Antibody Fv variants against a bacterial Pleckstrin homology domain-containing protein

Target, from Actinomycetota: MGDLYRDAWITCTDDGIVIRWYYPWGSRKIPYAAIRSARRVRLTPLHGRGRVWGTANPRYWASLDPGRPGKDAALILDVGKPVHPFLTPQDVSAVERIIRERAGLPEVSGAEPEVGPII

Starting Fv: VH: EVQLVESGGGLVQPGRSLRLSCTASGFTSSINQTSWVRQAPGKGLEWVAEIFRFINDIHTEYAESVKGRFTISRDDSKSIVYLQMNSLRTEDTALYYCTRYEALGYDYSSYLFYFKNVWGKGTTVTVSS VL: DIQMTQSPSSVSASVGDRVTITCRASQSIDDELNWYQQKPGKAPKLLIYAASNLDSGVPSRFSGSGSGTDFTLTISSLQPEDFASYFCQQQFISPRTFGGGTKVEME

Predicted starting complex, target first:
Amino acid sequence: MGDLYRDAWITCTDDGIVIRWYYPWGSRKIPYAAIRSARRVRLTPLHGRGRVWGTANPRYWASLDPGRPGKDAALILDVGKPVHPFLTPQDVSAVERIIRERAGLPEVSGAEPEVGPII
Amino acid sequence: EVQLVESGGGLVQPGRSLRLSCTASGFTSSINQTSWVRQAPGKGLEWVAEIFRFINDIHTEYAESVKGRFTISRDDSKSIVYLQMNSLRTEDTALYYCTRYEALGYDYSSYLFYFKNVWGKGTTVTVSS
Amino acid sequence: DIQMTQSPSSVSASVGDRVTITCRASQSIDDELNWYQQKPGKAPKLLIYAASNLDSGVPSRFSGSGSGTDFTLTISSLQPEDFASYFCQQQFISPRTFGGGTKVEME
């Protein structure tokens, strides 16, 4: 019934993550079982912060987030497809934890994240 | 302007096959979703299948009633989406529409993508013994 | 699958009437609901996307509202060209199911 996490654009349900307005016409739901990896990256103006929606890099797609320019970090998912979702939840740590637990992914160190891709 | 034209409908006996084509003309993008939607005579709309291109990703999905019998595919060089319909049944009789969502562009001032939804005129499939 | 229950199945109305059509989803679809108009012998036409946004060229007498599971299409003052069938469709997950439709016909 209740969500594990919710913010303006991202909801973690019991069986997957729902990303509002991922597509120009609607949401995407990604089952936790489809997620092969999740990596946290640091944002800069060329590396995601200035991209409210979409991409200039065909390996990635930034979900809709008008607040992204004020954020520091993103979560990049490998979902078994060539295009990797590029997400900026309000609480990146919470969403990363939920995904790692539910998708059965290994824990990662607390080291500083690398700068993300140009996007 | 984007236009969709369906073709390939006809009268066939149960158990036979047909292939429908949906030809897109006008500009197209690397982000689009094409669906087949059917309407039996005097009935409502039923979603049948979709093929979704998202940059380099291709996805397909099917209604349970057609899984294993119908296959949606695309040929980007020709701007055609196909629906291969095998093992046809009388309950597959309908007017088959293709419909498409196409991303048009990005407005940097509002931070929004725009899209257009387009429908073809449909092609009739009659499955009768 | 998400089931879309649309009501009423038909309504008899006169030019100038306010017409309200409802659509209920079997689970939350946030705001991801479209409304289509289909005139006899024609393909459907998108009227409203994301519950409340009018598609380009759609008259302002059409409006949509709702979120979650309950959605409404309203025609504030019915015009002769509005006698048609109306369908809702959820865009939240595949299969992208339609409601059963509402036929708006002249009284």
């Amino acid at each position: 019934m209740g969500d594990l996490y919710r913010d303006a654009w991202i909801t973690c349900t019991d069986d997957g993550i729902v990303i509002r307005w991922y597509y120009p016409w609607g949401s995407r739901k990604i089952p936790y079982a489809a997620i092969r990896s999740a990596r946290r990256v640091r944002l800069t103006p060329l590396h995601g912060r200035g991209r409210v929606w979409g991409t200039a890099n065909p390996r990635y797609w930034a979900s809709l987030d008008p607040g992204r320019p004020g954020k520091d970090a993103a979560l990049i998912l490998d979902v078994g497809k060539p295009v990797h979702p590029f997400l900026t939840p309000q609480d990146v740590s919470a969403v990363e934890r939920i995904i790692r637990e539910r998708a059965g992914l290994p824990e990662v160190s607390g080291a500083e994240p690398e700068v993300g891709p140009i996007i | 302007e984007v236009q969709l034209v369906e073709s390939g409908g006809g009268l066939v006996q149960p158990g036979r096959s047909l292939r429908l084509s949906c030809t897109a003309s006008g500009f197209t993008s690397s982000i689009n979703q094409t669906s087949w939607v059917r309407q039996a005579p005097g009935k409502g709309l039923e979603w049948v299948a979709e093929i979704f291109r998202f940059i380099n990703d291709i996805h397909t999905e099917y209604a349970e009633s057609v899984k294993g019998r119908f296959t949606i595919s695309r040929d980007d060089s020709k701007s055609i989406v196909y629906l291969q319909m095998n093992s046809l049944r009388t309950e597959d009789t309908a007017l088959y529409y293709c419909t498409r969502y196409e991303a048009l562009g990005y407005d940097y001032s509002s931070y929004l993508f725009y899209f257009k939804n387009v429908w073809g005129k449909g092609t009739t499939v009659t499955v009768s013994s | 699958d998400i089931q879309m229950t649309q009501s009423p199945s038909s309504v008899s109305a006169s030019v100038g009437d306010r017409v309200t059509i409802t659509c209920r989803a079997s689970q939350s679809i946030d705001d991801e609901l479209n409304w289509y108009q289909q005139k006899p012998g024609k393909a459907p036409k998108l009227l409203i996307y994301a519950a409340s946004n009018l598609d380009s060229g759609v008259p302002s007498r059409f409006s949509g509202s709702g979120s979650g599971t309950d959605f409404t299409l309203t025609i504030s003052s019915l015009q002769p060209e509005d006698f048609a069938s109306y369908f809702c469709q959820q865009q939240f997950i595949s299969p992208r199911t339609f409601g059963g439709g509402t036929k708006v016909e002249m009284e």

The site centred on an aromatic target loop running from Arg20 to Ser27, with Tyr23, Pro24 and Trp25 in the middle. The heavy-chain CDRs covered these middle residues, the nearby Trp53 and Trp61, and a second loop from Lys81 to Val83. The light-chain CDRs met a more polar edge that included target Arg20, Ser27 and Lys29.

All structures were modelled, and computation, not measurement, decided whether an edit strengthened, weakened or maintained binding. Residues are numbered sequentially along each chain.

Variant 1. Heavy-chain p.Asp57Met + p.Phe113Gln decreased predicted affinity relative to the starting Fv, which remained the running best. The new side chains could not be placed reliably, leaving only the old contacts to reason from. Asp57 had hydrogen-bonded to the backbone of target Val83, and Phe113 had rested against target Pro24, Trp53 and Trp61. Losing either the polar anchor or the aromatic packing could have been responsible.

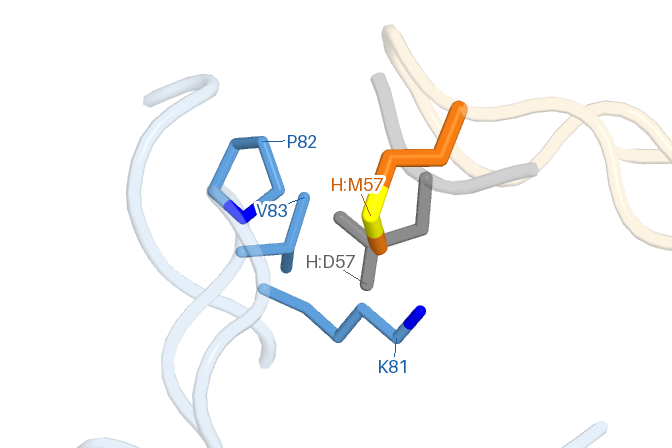
Heavy-chain p.Asp57Met, with the old side chain in gray, the new one in orange, and target Lys81, Pro82 and Val83 in blue. The close-ups each come from a single predicted structure, whose polar contacts are dashed; the text counts only contacts that most of the models share.

Variant 2. Heavy-chain p.Gln33Ile + p.Phe54Leu was expected to enhance affinity greatly, and became the running best. Ile33 stayed against target Trp25 but lacked glutamine's hydrogen bond to it. Phe54 had touched target Tyr22, Tyr23, Trp61 and Val83, whereas the smaller leucine kept only Trp61. Contacts were lost elsewhere too, so they did not explain the gain. Leucine may have fitted more comfortably among the target's rings, but neither edit was tested alone.

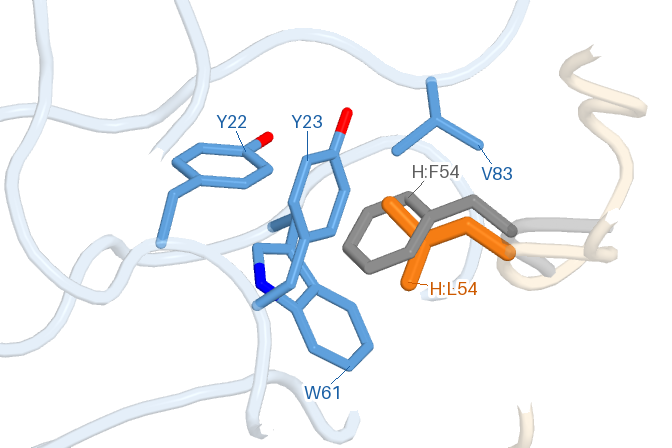
Heavy-chain p.Phe54Leu among target Tyr22, Tyr23, Trp61 and Val83.

Variant 3. With light-chain p.Gln91Phe, predicted affinity increased, and the edit was carried forward. This CDR-L3 glutamine had only grazed target Trp25, Gly26 and Ser27, while phenylalanine packed against Trp25. The gain probably came from giving the indole an aromatic neighbour in place of a loosely engaged amide.

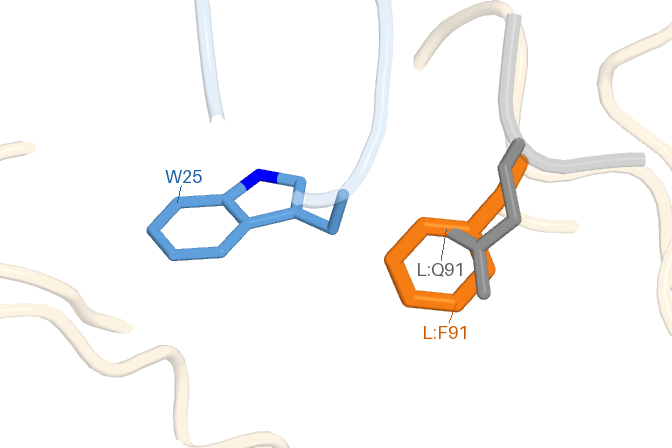
Light-chain p.Gln91Phe beside target Trp25.

Variant 4. Heavy-chain p.Ile33Gln + p.Phe52Ile + p.Ile55Leu + light-chain p.Phe92Tyr increased predicted affinity, and all four edits entered the running best. The restored Gln33 still lay against target Trp25, and Ile52 kept phenylalanine's contacts with target Tyr23 and Trp25. Leu55 retained target Pro58 and Val83 but left Trp61, while Tyr92 retained target Val18 but left Ser27. Meanwhile, heavy-chain Ile31, Leu54 and Tyr101 picked up target Trp61, Tyr22 and Trp25, respectively. The loops may have settled better as a group, and no single edit could be credited.

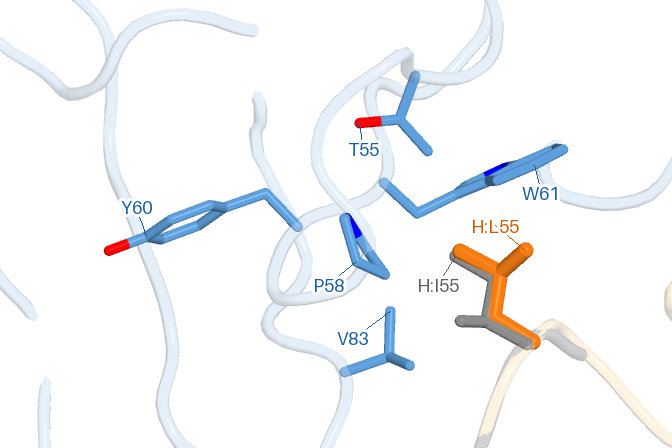
Heavy-chain p.Ile55Leu with target Pro58, Trp61 and Val83.

Variant 5. Heavy-chain p.Leu54Ile was expected to reduce affinity and was not kept. This CDR-H2 side chain still touched target Trp61 but exchanged Tyr22 for Tyr23. Since the two isomers are similarly hydrophobic, shape was the likely cause: isoleucine branches closer to the backbone and presents its methyl groups differently.

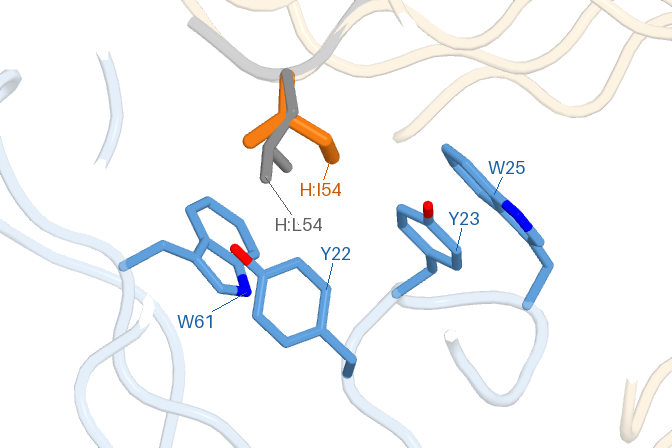
Heavy-chain p.Leu54Ile near target Tyr22, Tyr23, Trp25 and Trp61.

Variant 6. Heavy-chain p.Leu54Pro + light-chain p.Asp31Trp sharply decreased predicted affinity, leaving the running best unchanged. Pro54 lost target Tyr22 and scarcely reached Trp61, and the adjacent heavy-chain Leu55 shifted from target Pro58 and Val83 to Trp61. In CDR-L1, Asp31 had formed a salt bridge with target Arg20 and a hydrogen bond to Trp21, whereas tryptophan only brushed both. A proline-constrained CDR-H2 and the missing polar bonds may each have contributed.

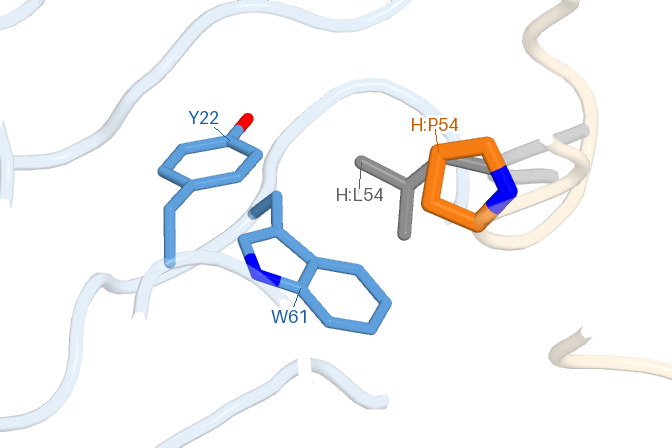
Heavy-chain p.Leu54Pro with target Tyr22 and Trp61.

Variant 7. Heavy-chain p.Gln33Lys + p.His59Tyr + p.Phe113Tyr + light-chain p.Asp31Ile left predicted affinity about the same and was not adopted. Lys33 maintained the packing on target Trp25. Tyr59 hydrogen-bonded to target Arg28 where histidine had bonded to Tyr23, and Tyr113 added target Gly54 to phenylalanine's partners. Light-chain Ile31 still touched target Trp21 but could form neither the hydrogen bond to it nor the salt bridge with Arg20. Gains and losses may have cancelled, or each may have been small.

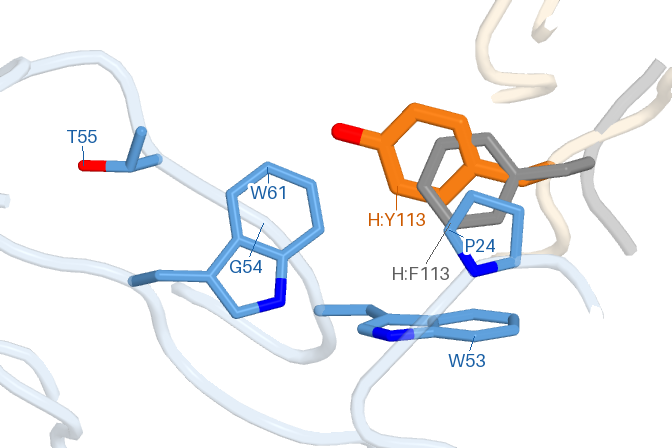
Heavy-chain p.Phe113Tyr beside target Pro24, Trp53, Gly54 and Trp61.

Variant 8. For heavy-chain p.Leu54Trp + p.Asp57Glu, predicted affinity decreased, and the pair was dropped. Trp54 hydrogen-bonded to target Tyr22 and extended its packing to Tyr23, Pro24 and Val83. Glu57 preserved the bond to the target Val83 backbone and added Pro82. However, heavy-chain Phe113 lost target Trp61, and heavy-chain Leu55 traded target Pro58 for Trp61. The larger side chains seem to have made their contacts at their neighbours' expense.

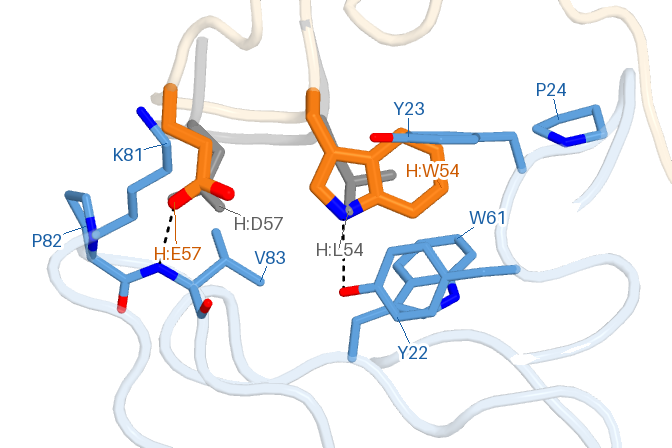
Heavy-chain p.Leu54Trp + p.Asp57Glu with target Tyr22, Tyr23, Pro24, Trp61 and Lys81 to Val83.

Variant 9. Heavy-chain p.His59Tyr + light-chain p.Arg96Val was expected to reduce affinity greatly and was discarded. Tyr59 made the same contacts with target Tyr23, Arg28 and Lys81 as in the neutral variant 7, so suspicion fell on the CDR-L3 edit. Arg96 had only skimmed target Trp25 and Ser27, and valine made no lasting contact. The surroundings rearranged, however: light-chain Asp31 lost its hold on target Trp21, while light-chain Glu32 gained a salt bridge with target Arg20. Any harm from removing the arginine was probably indirect.

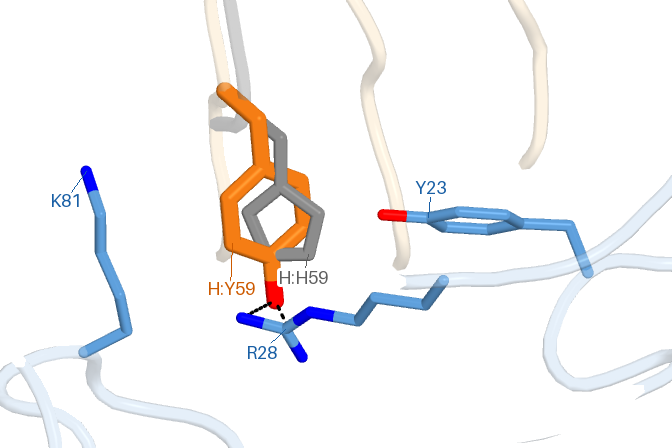
Heavy-chain p.His59Tyr near target Tyr23, Arg28 and Lys81.

Variant 10. Heavy-chain p.Leu54Thr + p.Tyr101Arg produced a large decrease in predicted affinity and was not retained. The smaller, more polar Thr54 kept target Trp61 but lost Tyr22. In CDR-H3, Arg101 still lay against target Trp25, but put a charge where a ring had been. Heavy-chain Ile52 and Phe113 also lost target Trp25 and Trp61, respectively. Despite new contacts elsewhere, the added polarity probably suited this hydrophobic patch poorly.

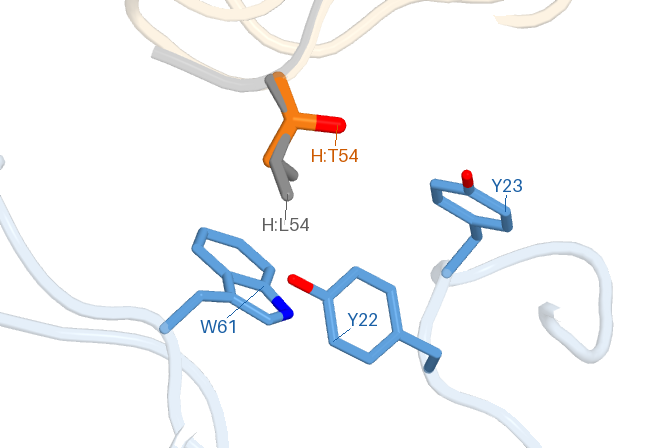
Heavy-chain p.Leu54Thr beside target Tyr22, Tyr23 and Trp61.

Variant 11. With heavy-chain p.Ile31Tyr + p.Leu55Thr, predicted affinity decreased steeply, and the running best stood. In CDR-H1, Ile31 had spanned target Pro24, Trp25 and Trp61, but the bulkier tyrosine met only Trp61. Thr55 lost target Pro58 and hardly reached Val83, and heavy-chain Phe113 came away from target Trp61. Both edits thinned the hydrophobic packing, so either could have driven the loss.

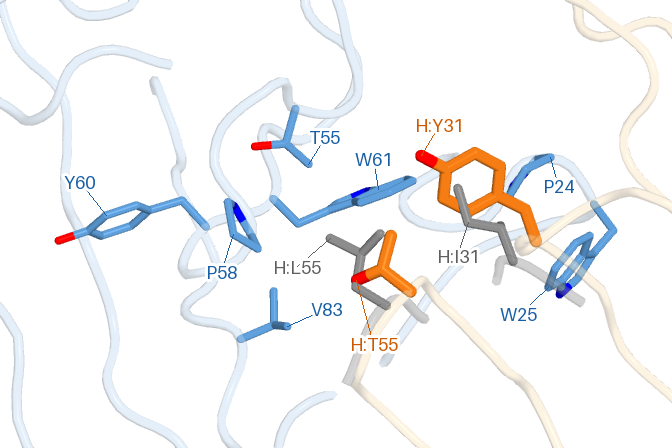
Heavy-chain p.Ile31Tyr + p.Leu55Thr among target Pro24, Trp25, Pro58, Trp61 and Val83.

Variant 12. Heavy-chain p.Tyr101Glu + p.Tyr106Asn was expected to leave affinity essentially unchanged and was not carried forward. Glu101 still packed against target Trp25, whereas Asn106 kept little of tyrosine's contact with target Trp53. Apparently neither CDR-H3 ring was essential, and a charge at heavy-chain position 101 was not necessarily harmful.

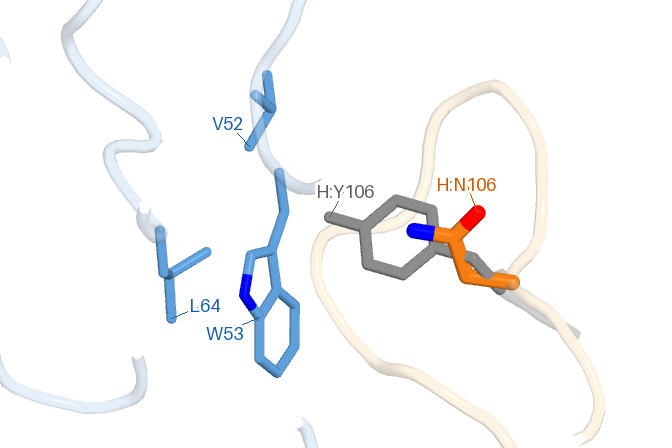
Heavy-chain p.Tyr106Asn with target Val52, Trp53 and Leu64.

Variant 13. After heavy-chain p.Ile31Val + p.Phe113Trp, predicted affinity held roughly steady, and the running best stayed in place. Val31 kept target Pro24, Trp25 and Trp61, and Trp113 kept target Pro24, Trp53 and Trp61. Both positions appeared to tolerate a change in size when their branched aliphatic or aromatic character was preserved.

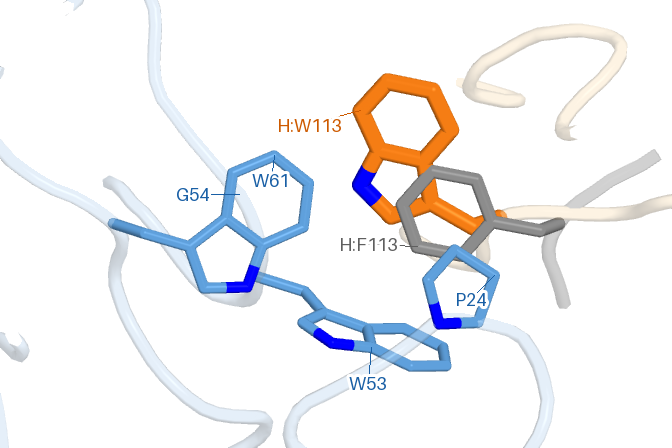
Heavy-chain p.Phe113Trp near target Pro24, Trp53, Gly54 and Trp61.

Variant 14. Light-chain p.Arg96Thr was expected to reduce affinity greatly and was rejected. Threonine made no stable contact with the target, but arginine's glancing contacts with target Trp25 and Ser27 hardly explained so large a loss. As in variant 9, light-chain Asp31 lost its packing on target Trp21, and light-chain Glu32 paired with target Arg20. This single edit showed that Arg96 mattered to the prediction, perhaps because it held the neighbouring loops in position.

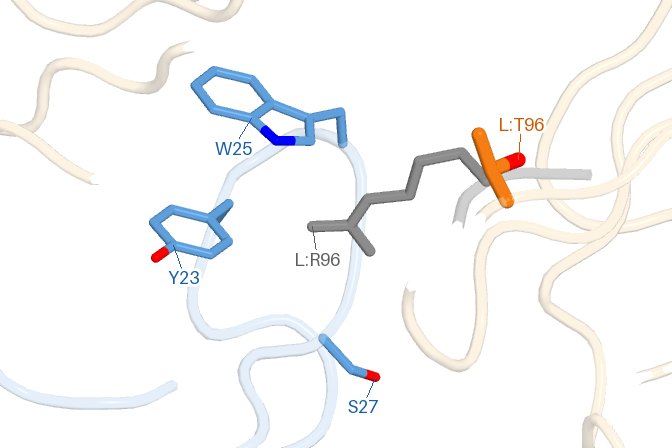
Light-chain p.Arg96Thr beside target Tyr23, Trp25 and Ser27.

The best design overall was variant 4, with predicted affinity far above that of the starting Fv and a confidently modelled interface. Its net edits were heavy-chain p.Phe52Ile + p.Phe54Leu + p.Ile55Leu + light-chain p.Gln91Phe + p.Phe92Tyr.

Final Fv: VH: EVQLVESGGGLVQPGRSLRLSCTASGFTSSINQTSWVRQAPGKGLEWVAEIIRLLNDIHTEYAESVKGRFTISRDDSKSIVYLQMNSLRTEDTALYYCTRYEALGYDYSSYLFYFKNVWGKGTTVTVSS VL: DIQMTQSPSSVSASVGDRVTITCRASQSIDDELNWYQQKPGKAPKLLIYAASNLDSGVPSRFSGSGSGTDFTLTISSLQPEDFASYFCQQFYISPRTFGGGTKVEME

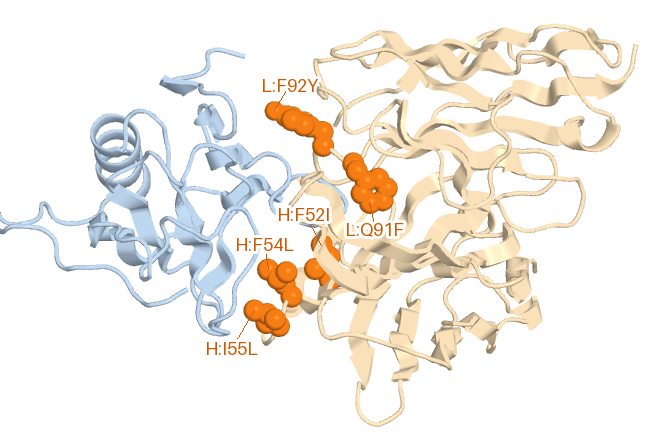
The whole final complex, with the target in pale blue, the Fv in pale orange and the side chains that differ from the start as orange spheres.

Against this target, the predictions favored closely fitted hydrophobic cover for its Pro24, Trp25 and Trp61. That meant phenylalanine at light-chain 91, an aromatic ring at heavy-chain 113, and medium-sized aliphatic side chains at heavy-chain 31, 52, 54 and 55. At heavy-chain 54, leucine was preferred to isoleucine, and variants carrying proline, threonine or tryptophan also fared worse, though each included a second edit. Heavy-chain 33, 101 and 106 appeared more permissive.

Around this core, the favored design kept polar partners: heavy-chain Asp57 for the target Val83 backbone, and light-chain Asp30, Asp31 and Glu32 for target Arg20, Trp21 and Ser27, although none was tested alone. The predictions argued against crowding the core or replacing its aliphatic side chains with polar ones. They also favored keeping light-chain Arg96, however little of the target it touched.